Nanobody mutations against a Vibrionaceae fructose phosphotransferase

Target, protein-N(pi)-phosphohistidine--D-fructose phosphotransferase (possibly one domain of it): MRIVAITACPTGIAHTYMAADKLTETAKKLGITIKVETQGAMGIENRLTEQDVERADIVILAADINVEQSDRFNKHRCLEVSIQDALQHPRRIFSQCQQLLLTHQ

Starting nanobody: QVQLVESGGGLVQPGGSLRLSCVDSRSPFELETGNWYRQAPGKERELVAALSRDGTTKYADSVKGRFTISRDNAKNTVYLQMRDLKPEDTAVYYCNLILEPFRIRLPWGQGTQVTVSS

The site spans a target loop (N74 to R77), a strand (C78 to E80) and a helix bearing Q96 and L100. Binder CDR3 runs along the strand, with F29 of CDR1 against the helix and framework W108 hydrogen-bonded to target N74. Numbering is sequential along each chain, not by an antibody scheme. All structures and binding effects here are computed, with none measured in a laboratory.

Mutations are always in the binder, and each step is compared with the baseline, the best design so far.

Step 1. When R103Y and I104L are introduced in CDR3, the predicted complex is weaker. R103 has backbone hydrogen bonding and a salt bridge with target E80, while I104 rests against target L79 and L100. The variant cannot be placed reliably, perhaps because tyrosine lacks the charge. The baseline stays.

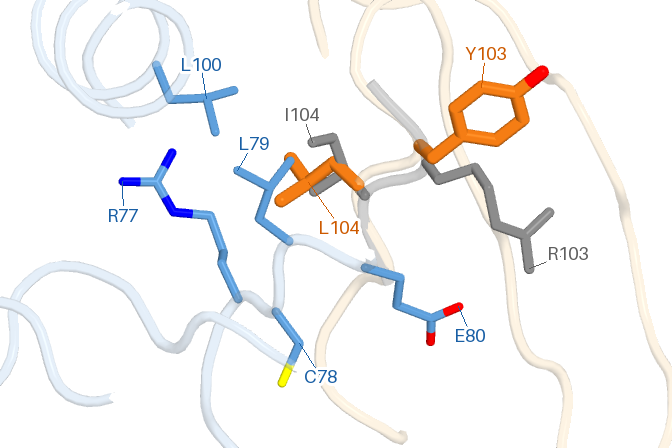
I104L and R103Y near target L79, E80 and L100, with old side chains gray, new ones orange and target residues blue. The close-ups each come from a single predicted structure, whose polar contacts are dashed; the text counts only contacts that most of the models share.

Step 2. Introducing F29Y, E100G and I104L raises predicted affinity, and all three are carried forward. Y29 keeps target L100 but loses T103, and L104 trades target L79 for R77 while retaining L100. Binder position 100 has no stable contact either way. The credit cannot be divided, though leucine's acceptance here casts suspicion on R103Y in step 1.

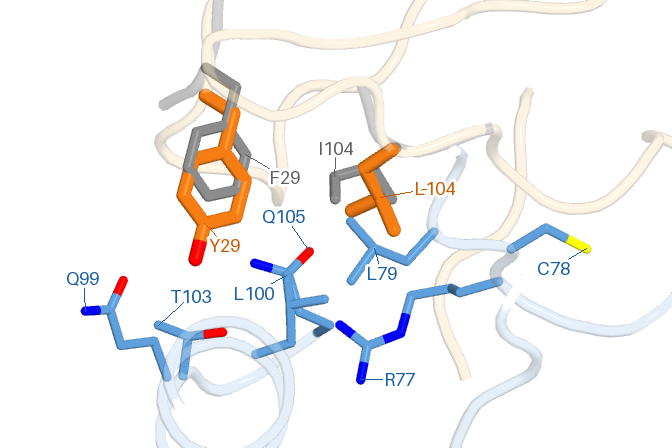
I104L and F29Y with target R77, L79, L100 and T103.

Step 3. For the binder carrying L104Y and R105Y, predicted association is strongly disfavored, with no dependable placement. R105 normally bonds to the target C78 backbone and forms another salt bridge with E80. Losing that charge, or crowding the strand with rings, may be responsible. The baseline stays.

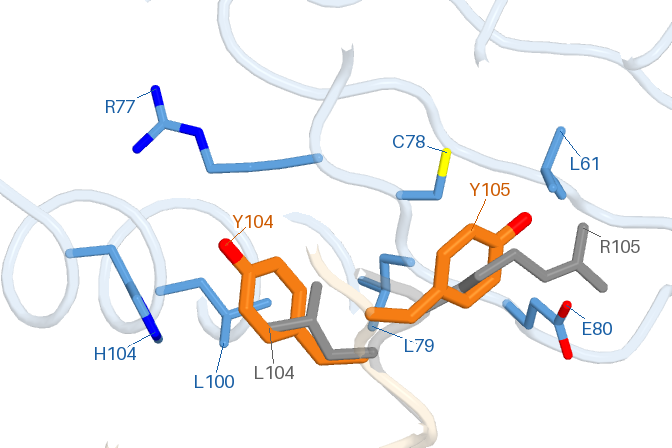
R105Y and L104Y with target R77, C78, E80 and L100.

Step 4. R26H yields a binder expected to grip the target about as firmly as the baseline. Neither side chain at this CDR1 position makes lasting target contact, which fits the indifference. It is not adopted.

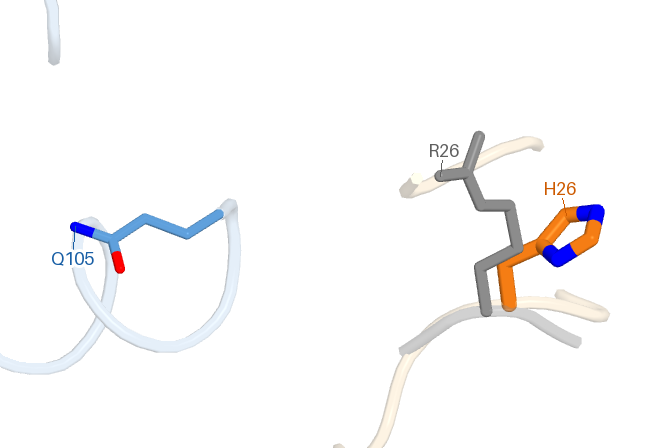
R26H with target Q105.

Step 5. Against the baseline, R103S with P107R likely loses by a wide margin in predicted binding, and is discarded. Serine gives up a salt bridge to target E80. Arginine replaces a proline nestled against target K75, H76 and R77, where positive charge may be repelled. No clear binding geometry emerges.

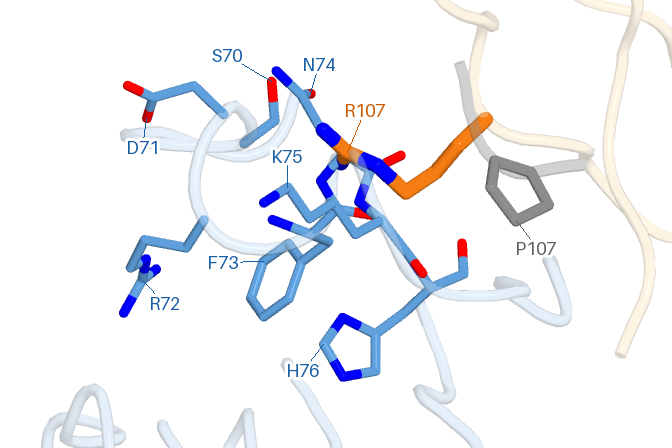
P107R, laid onto the earlier pose, with target N74, K75 and H76.

Step 6. With F102Y and R105K installed, the model predicts an inferior binder of uncertain placement, so the baseline stays. F102 lies against target L79, Q96 and L100, a largely nonpolar patch that may disfavor a hydroxyl. Lysine keeps the charge of R105 but lacks arginine's forked hydrogen bonding toward target E80. Either could matter.

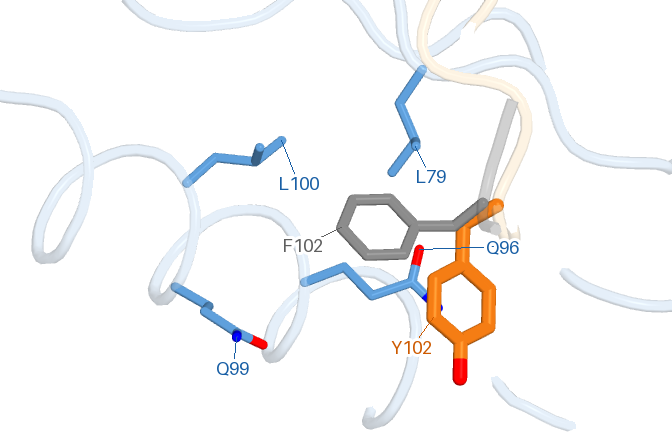
F102Y with target L79, Q96, Q99 and L100.

Step 7. When Y29F, G34A and F102L are introduced, predicted binding is about the same, and none is kept. F29 lacks the tyrosine's contact with target L100, and CDR1 position 34 stays out of contact. L102 drops target L79 but holds Q96 and L100, suggesting that a ring is not essential there.

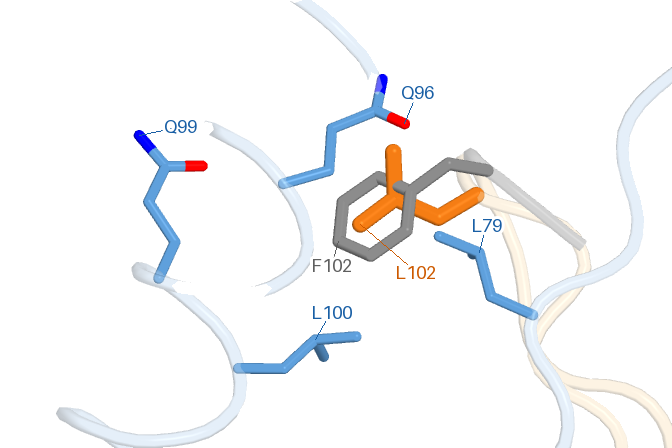
F102L with target L79, Q96, Q99 and L100.

Step 8. Introducing P28K, R103Y and L104R sharply lowers predicted affinity and leaves the docking unresolved. P28 has no stable contact to lose. However, the R103 salt bridge to target E80 goes, and a positive charge replaces the leucine beside target R77 and L100, both plausible costs. The baseline stays.

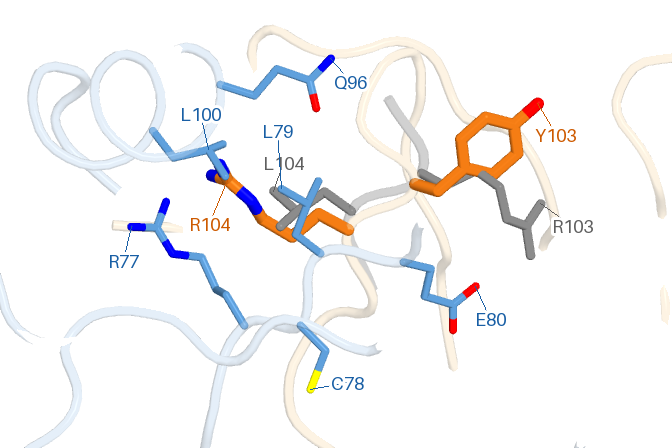
R103Y and L104R, laid onto the earlier pose, with target R77, E80 and L100.

Step 9. For the binder carrying P101E, predicted association is favored over the baseline, and the mutation is carried forward. Neither residue touches the target consistently, so contacts do not explain the gain. Removing proline may let CDR3 settle more comfortably.

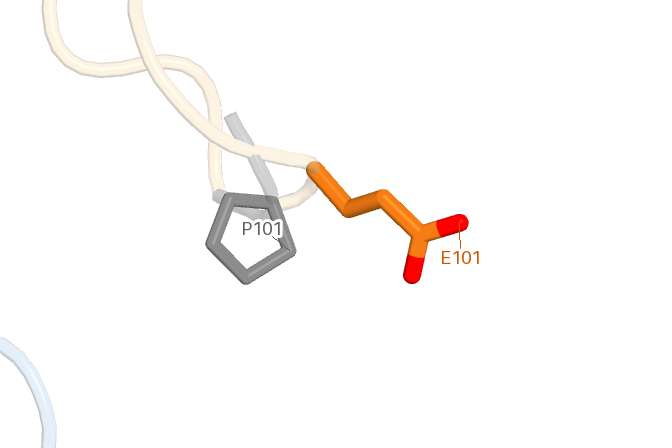
P101E, with no target residue close enough to be drawn.

Step 10. I98G, F102Y and R103G yield a binder predicted to grip far less firmly, with no trustworthy placement. I98 only grazes target E80, but R103 forms a salt bridge with it, and F102 covers the nonpolar patch. The glycines may also loosen CDR3. The baseline stays.

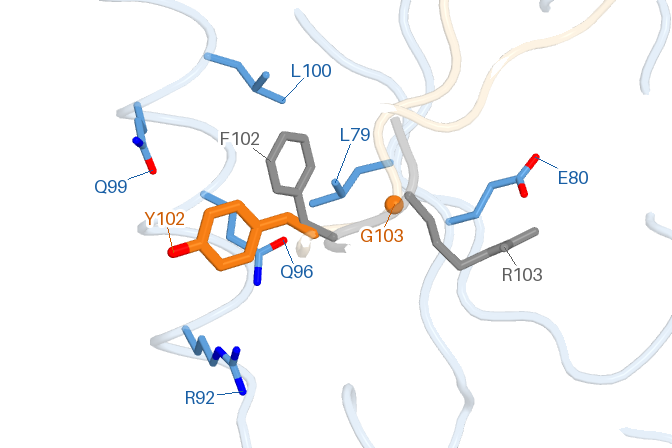
F102Y and R103G with target L79, E80, Q96 and L100.

Step 11. Against the baseline, G34P likely loses heavily in predicted binding and is dropped. Position 34 still makes no stable contact, yet the interface shifts. Binder E101 gains a salt bridge to target R92 and F102 meets V81 and D85, while Y29 leaves target L100 and R105 stops packing against E80. Since alanine is tolerated in step 7, proline's backbone constraint is a plausible cause.

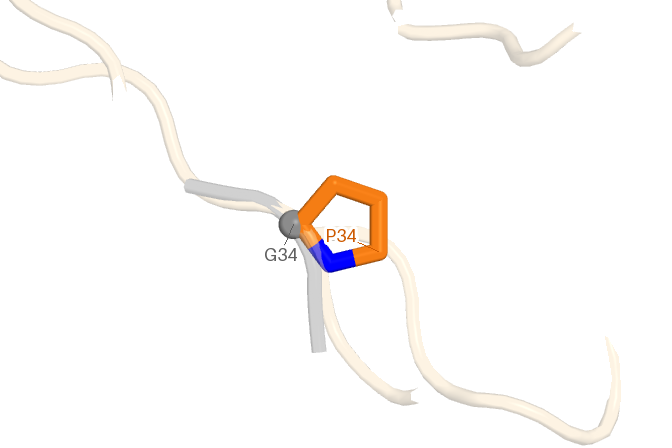
G34P, with the old binder laid onto the new pose and no target residue close enough to be drawn.

Step 12. With L104E installed, the binder is predicted to be far inferior and has no reliable placement. This lone mutation isolates position 104. Leucine lies against target R77 and L100, and the nearby arginine does not rescue glutamate, suggesting that nonpolar packing matters more here than charge pairing. The baseline stays.

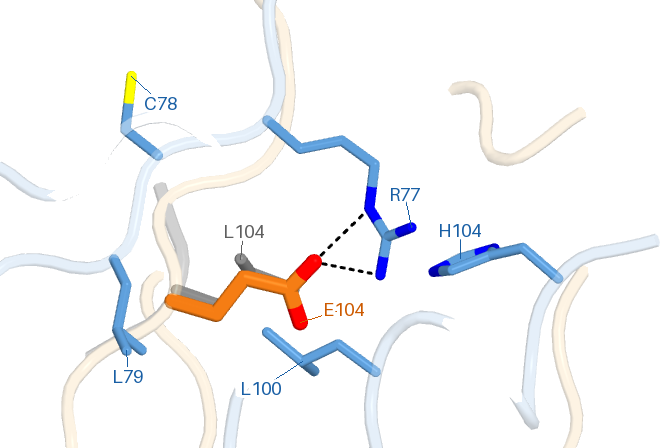
L104E with target R77, L79 and L100.

Step 13. When Y29F, L106M and P107Q are introduced, the modelled complex is much weaker and its geometry uncertain. Y29 contacts target L100, L106 merely brushes H76, and P107 fits against K75 to R77. With Y29F tolerated in step 7, suspicion falls on the CDR3 pair, especially the loss of the rigid proline. None is kept.

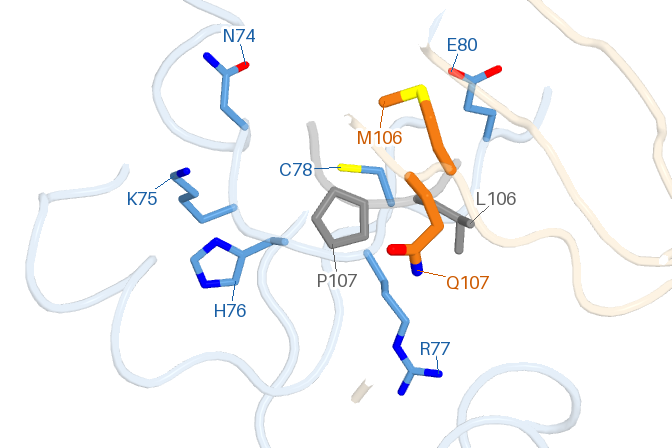
L106M and P107Q, laid onto the earlier pose, with target K75, H76 and R77.

Step 14. Introducing Y29W, R103V and R105S greatly lowers predicted affinity, with no convincing docking. Both salt bridges to target E80 become impossible, a likely cost, while the effect of a larger ring beside target L100 cannot be separated. The baseline stays.

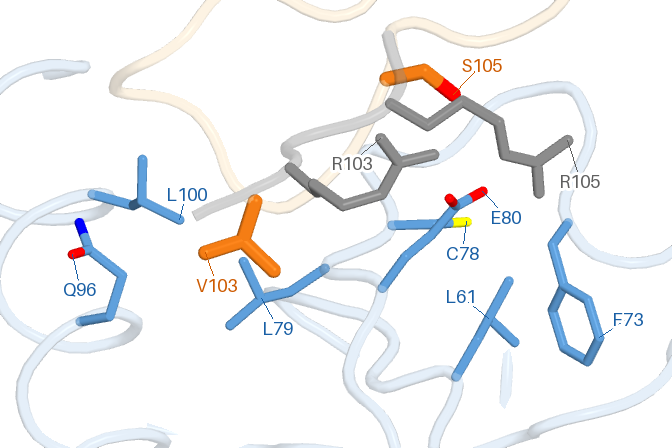
R105S and R103V, laid onto the earlier pose, with target C78, L79 and E80.

Step 15. For the binder carrying Y29F, R103G and L104K, predicted association is strongly disfavored and the placement unclear. Besides trimming the side chain that meets target L100 from CDR1, this removes a partner of target E80 and puts charge in the leucine's place, echoing step 8. The baseline stays.

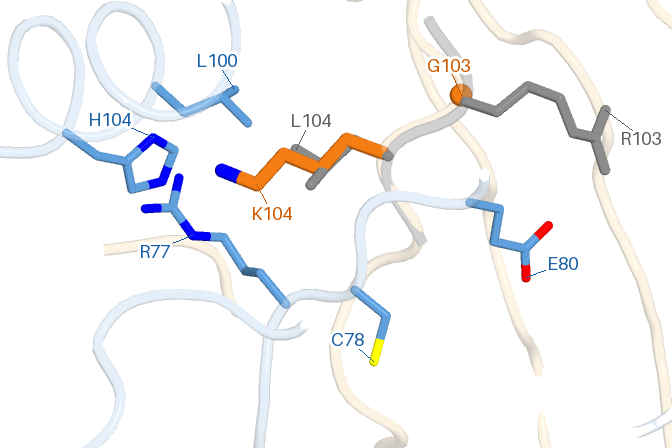
R103G and L104K, laid onto the earlier pose, with target R77, E80 and L100.

Step 16. L104F, R105T and P107E yield a binder expected to grip far less firmly, in a different pose. F104 contacts target R77, C78, L79 and L100, with backbone hydrogen bonds to C78 and E80. However, T105 only skims target E80, and E107 lacks the proline's loop contacts. The gains at 104 apparently fail to compensate, and the baseline stays.

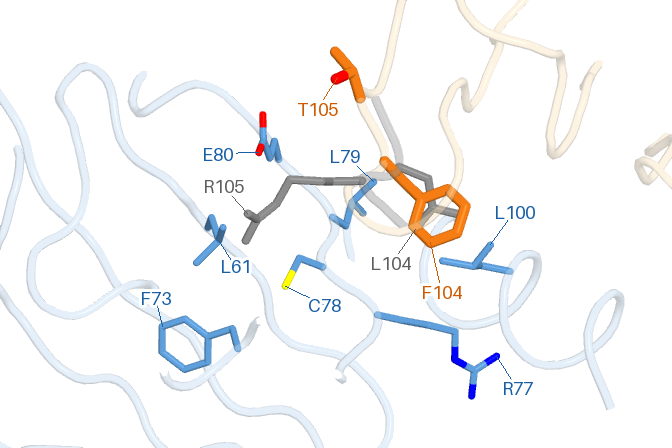
L104F and R105T with target R77, C78, L79, E80 and L100.

Step 17. Against the baseline, P28I with I98T likely wins on predicted binding, and both are carried forward. Unlike the proline, I28 lies against target Q105 and makes a backbone hydrogen bond to it, and Y29 now reaches Q105 too. T98, like isoleucine, only grazes target E80. The new contacts point to P28I, though it is not tested alone.

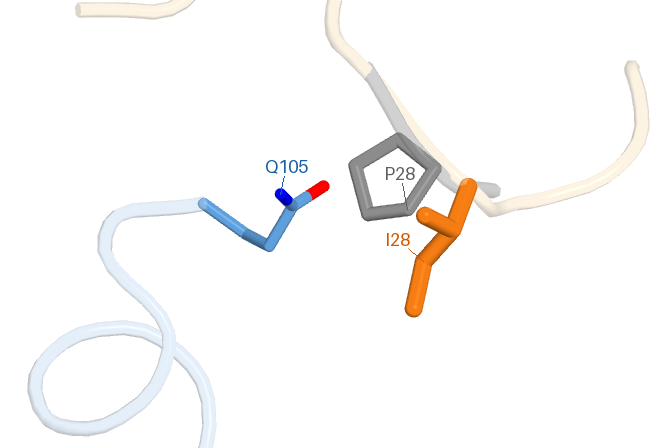
P28I with target Q105.

Step 18. With Y29N, F102H and L104Y installed, the prediction is a far inferior binder that cannot be placed with confidence. All three original side chains touch target L100, and the more polar replacements probably cover it poorly. The baseline stays.

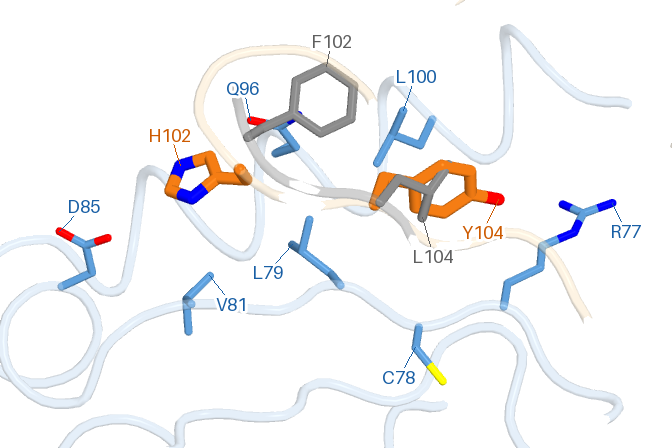
L104Y and F102H with target R77, L79, Q96 and L100.

The best design comes from step 17 and carries P28I, F29Y, I98T, E100G, P101E and I104L. Its predicted binding is far better than the start's, with moderate confidence in the interface.

Final nanobody: QVQLVESGGGLVQPGGSLRLSCVDSRSIYELETGNWYRQAPGKERELVAALSRDGTTKYADSVKGRFTISRDNAKNTVYLQMRDLKPEDTAVYYCNLTLGEFRLRLPWGQGTQVTVSS

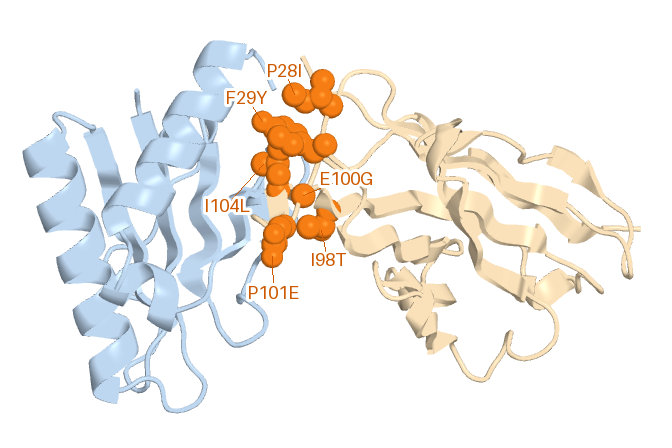
The final complex, with the target pale blue, the binder pale orange and side chains that differ from the start as orange spheres.

The predictions favor a CDR3 that pairs its backbone with target C78 and E80 and offers E80 arginines at binder positions 103 and 105. Every variant replacing either fares worse, although always alongside other mutations. Target L100 favors nonpolar cover: phenylalanine or leucine at binder 102, leucine or the original isoleucine at 104, and an aromatic ring at 29, tyrosine in the best design. Binder P107 suits the target's K75 to R77 loop, while W108, never varied, holds N74.

At the edges, the predictions favor I28 reaching target Q105, introduced together with T98, and glutamate over proline at binder 101. They most clearly disfavor glutamate at 104 and proline at 34. On evidence from combined mutations, they also advise against positive charge or tyrosine at 104, polar rings at 102, and replacing P107.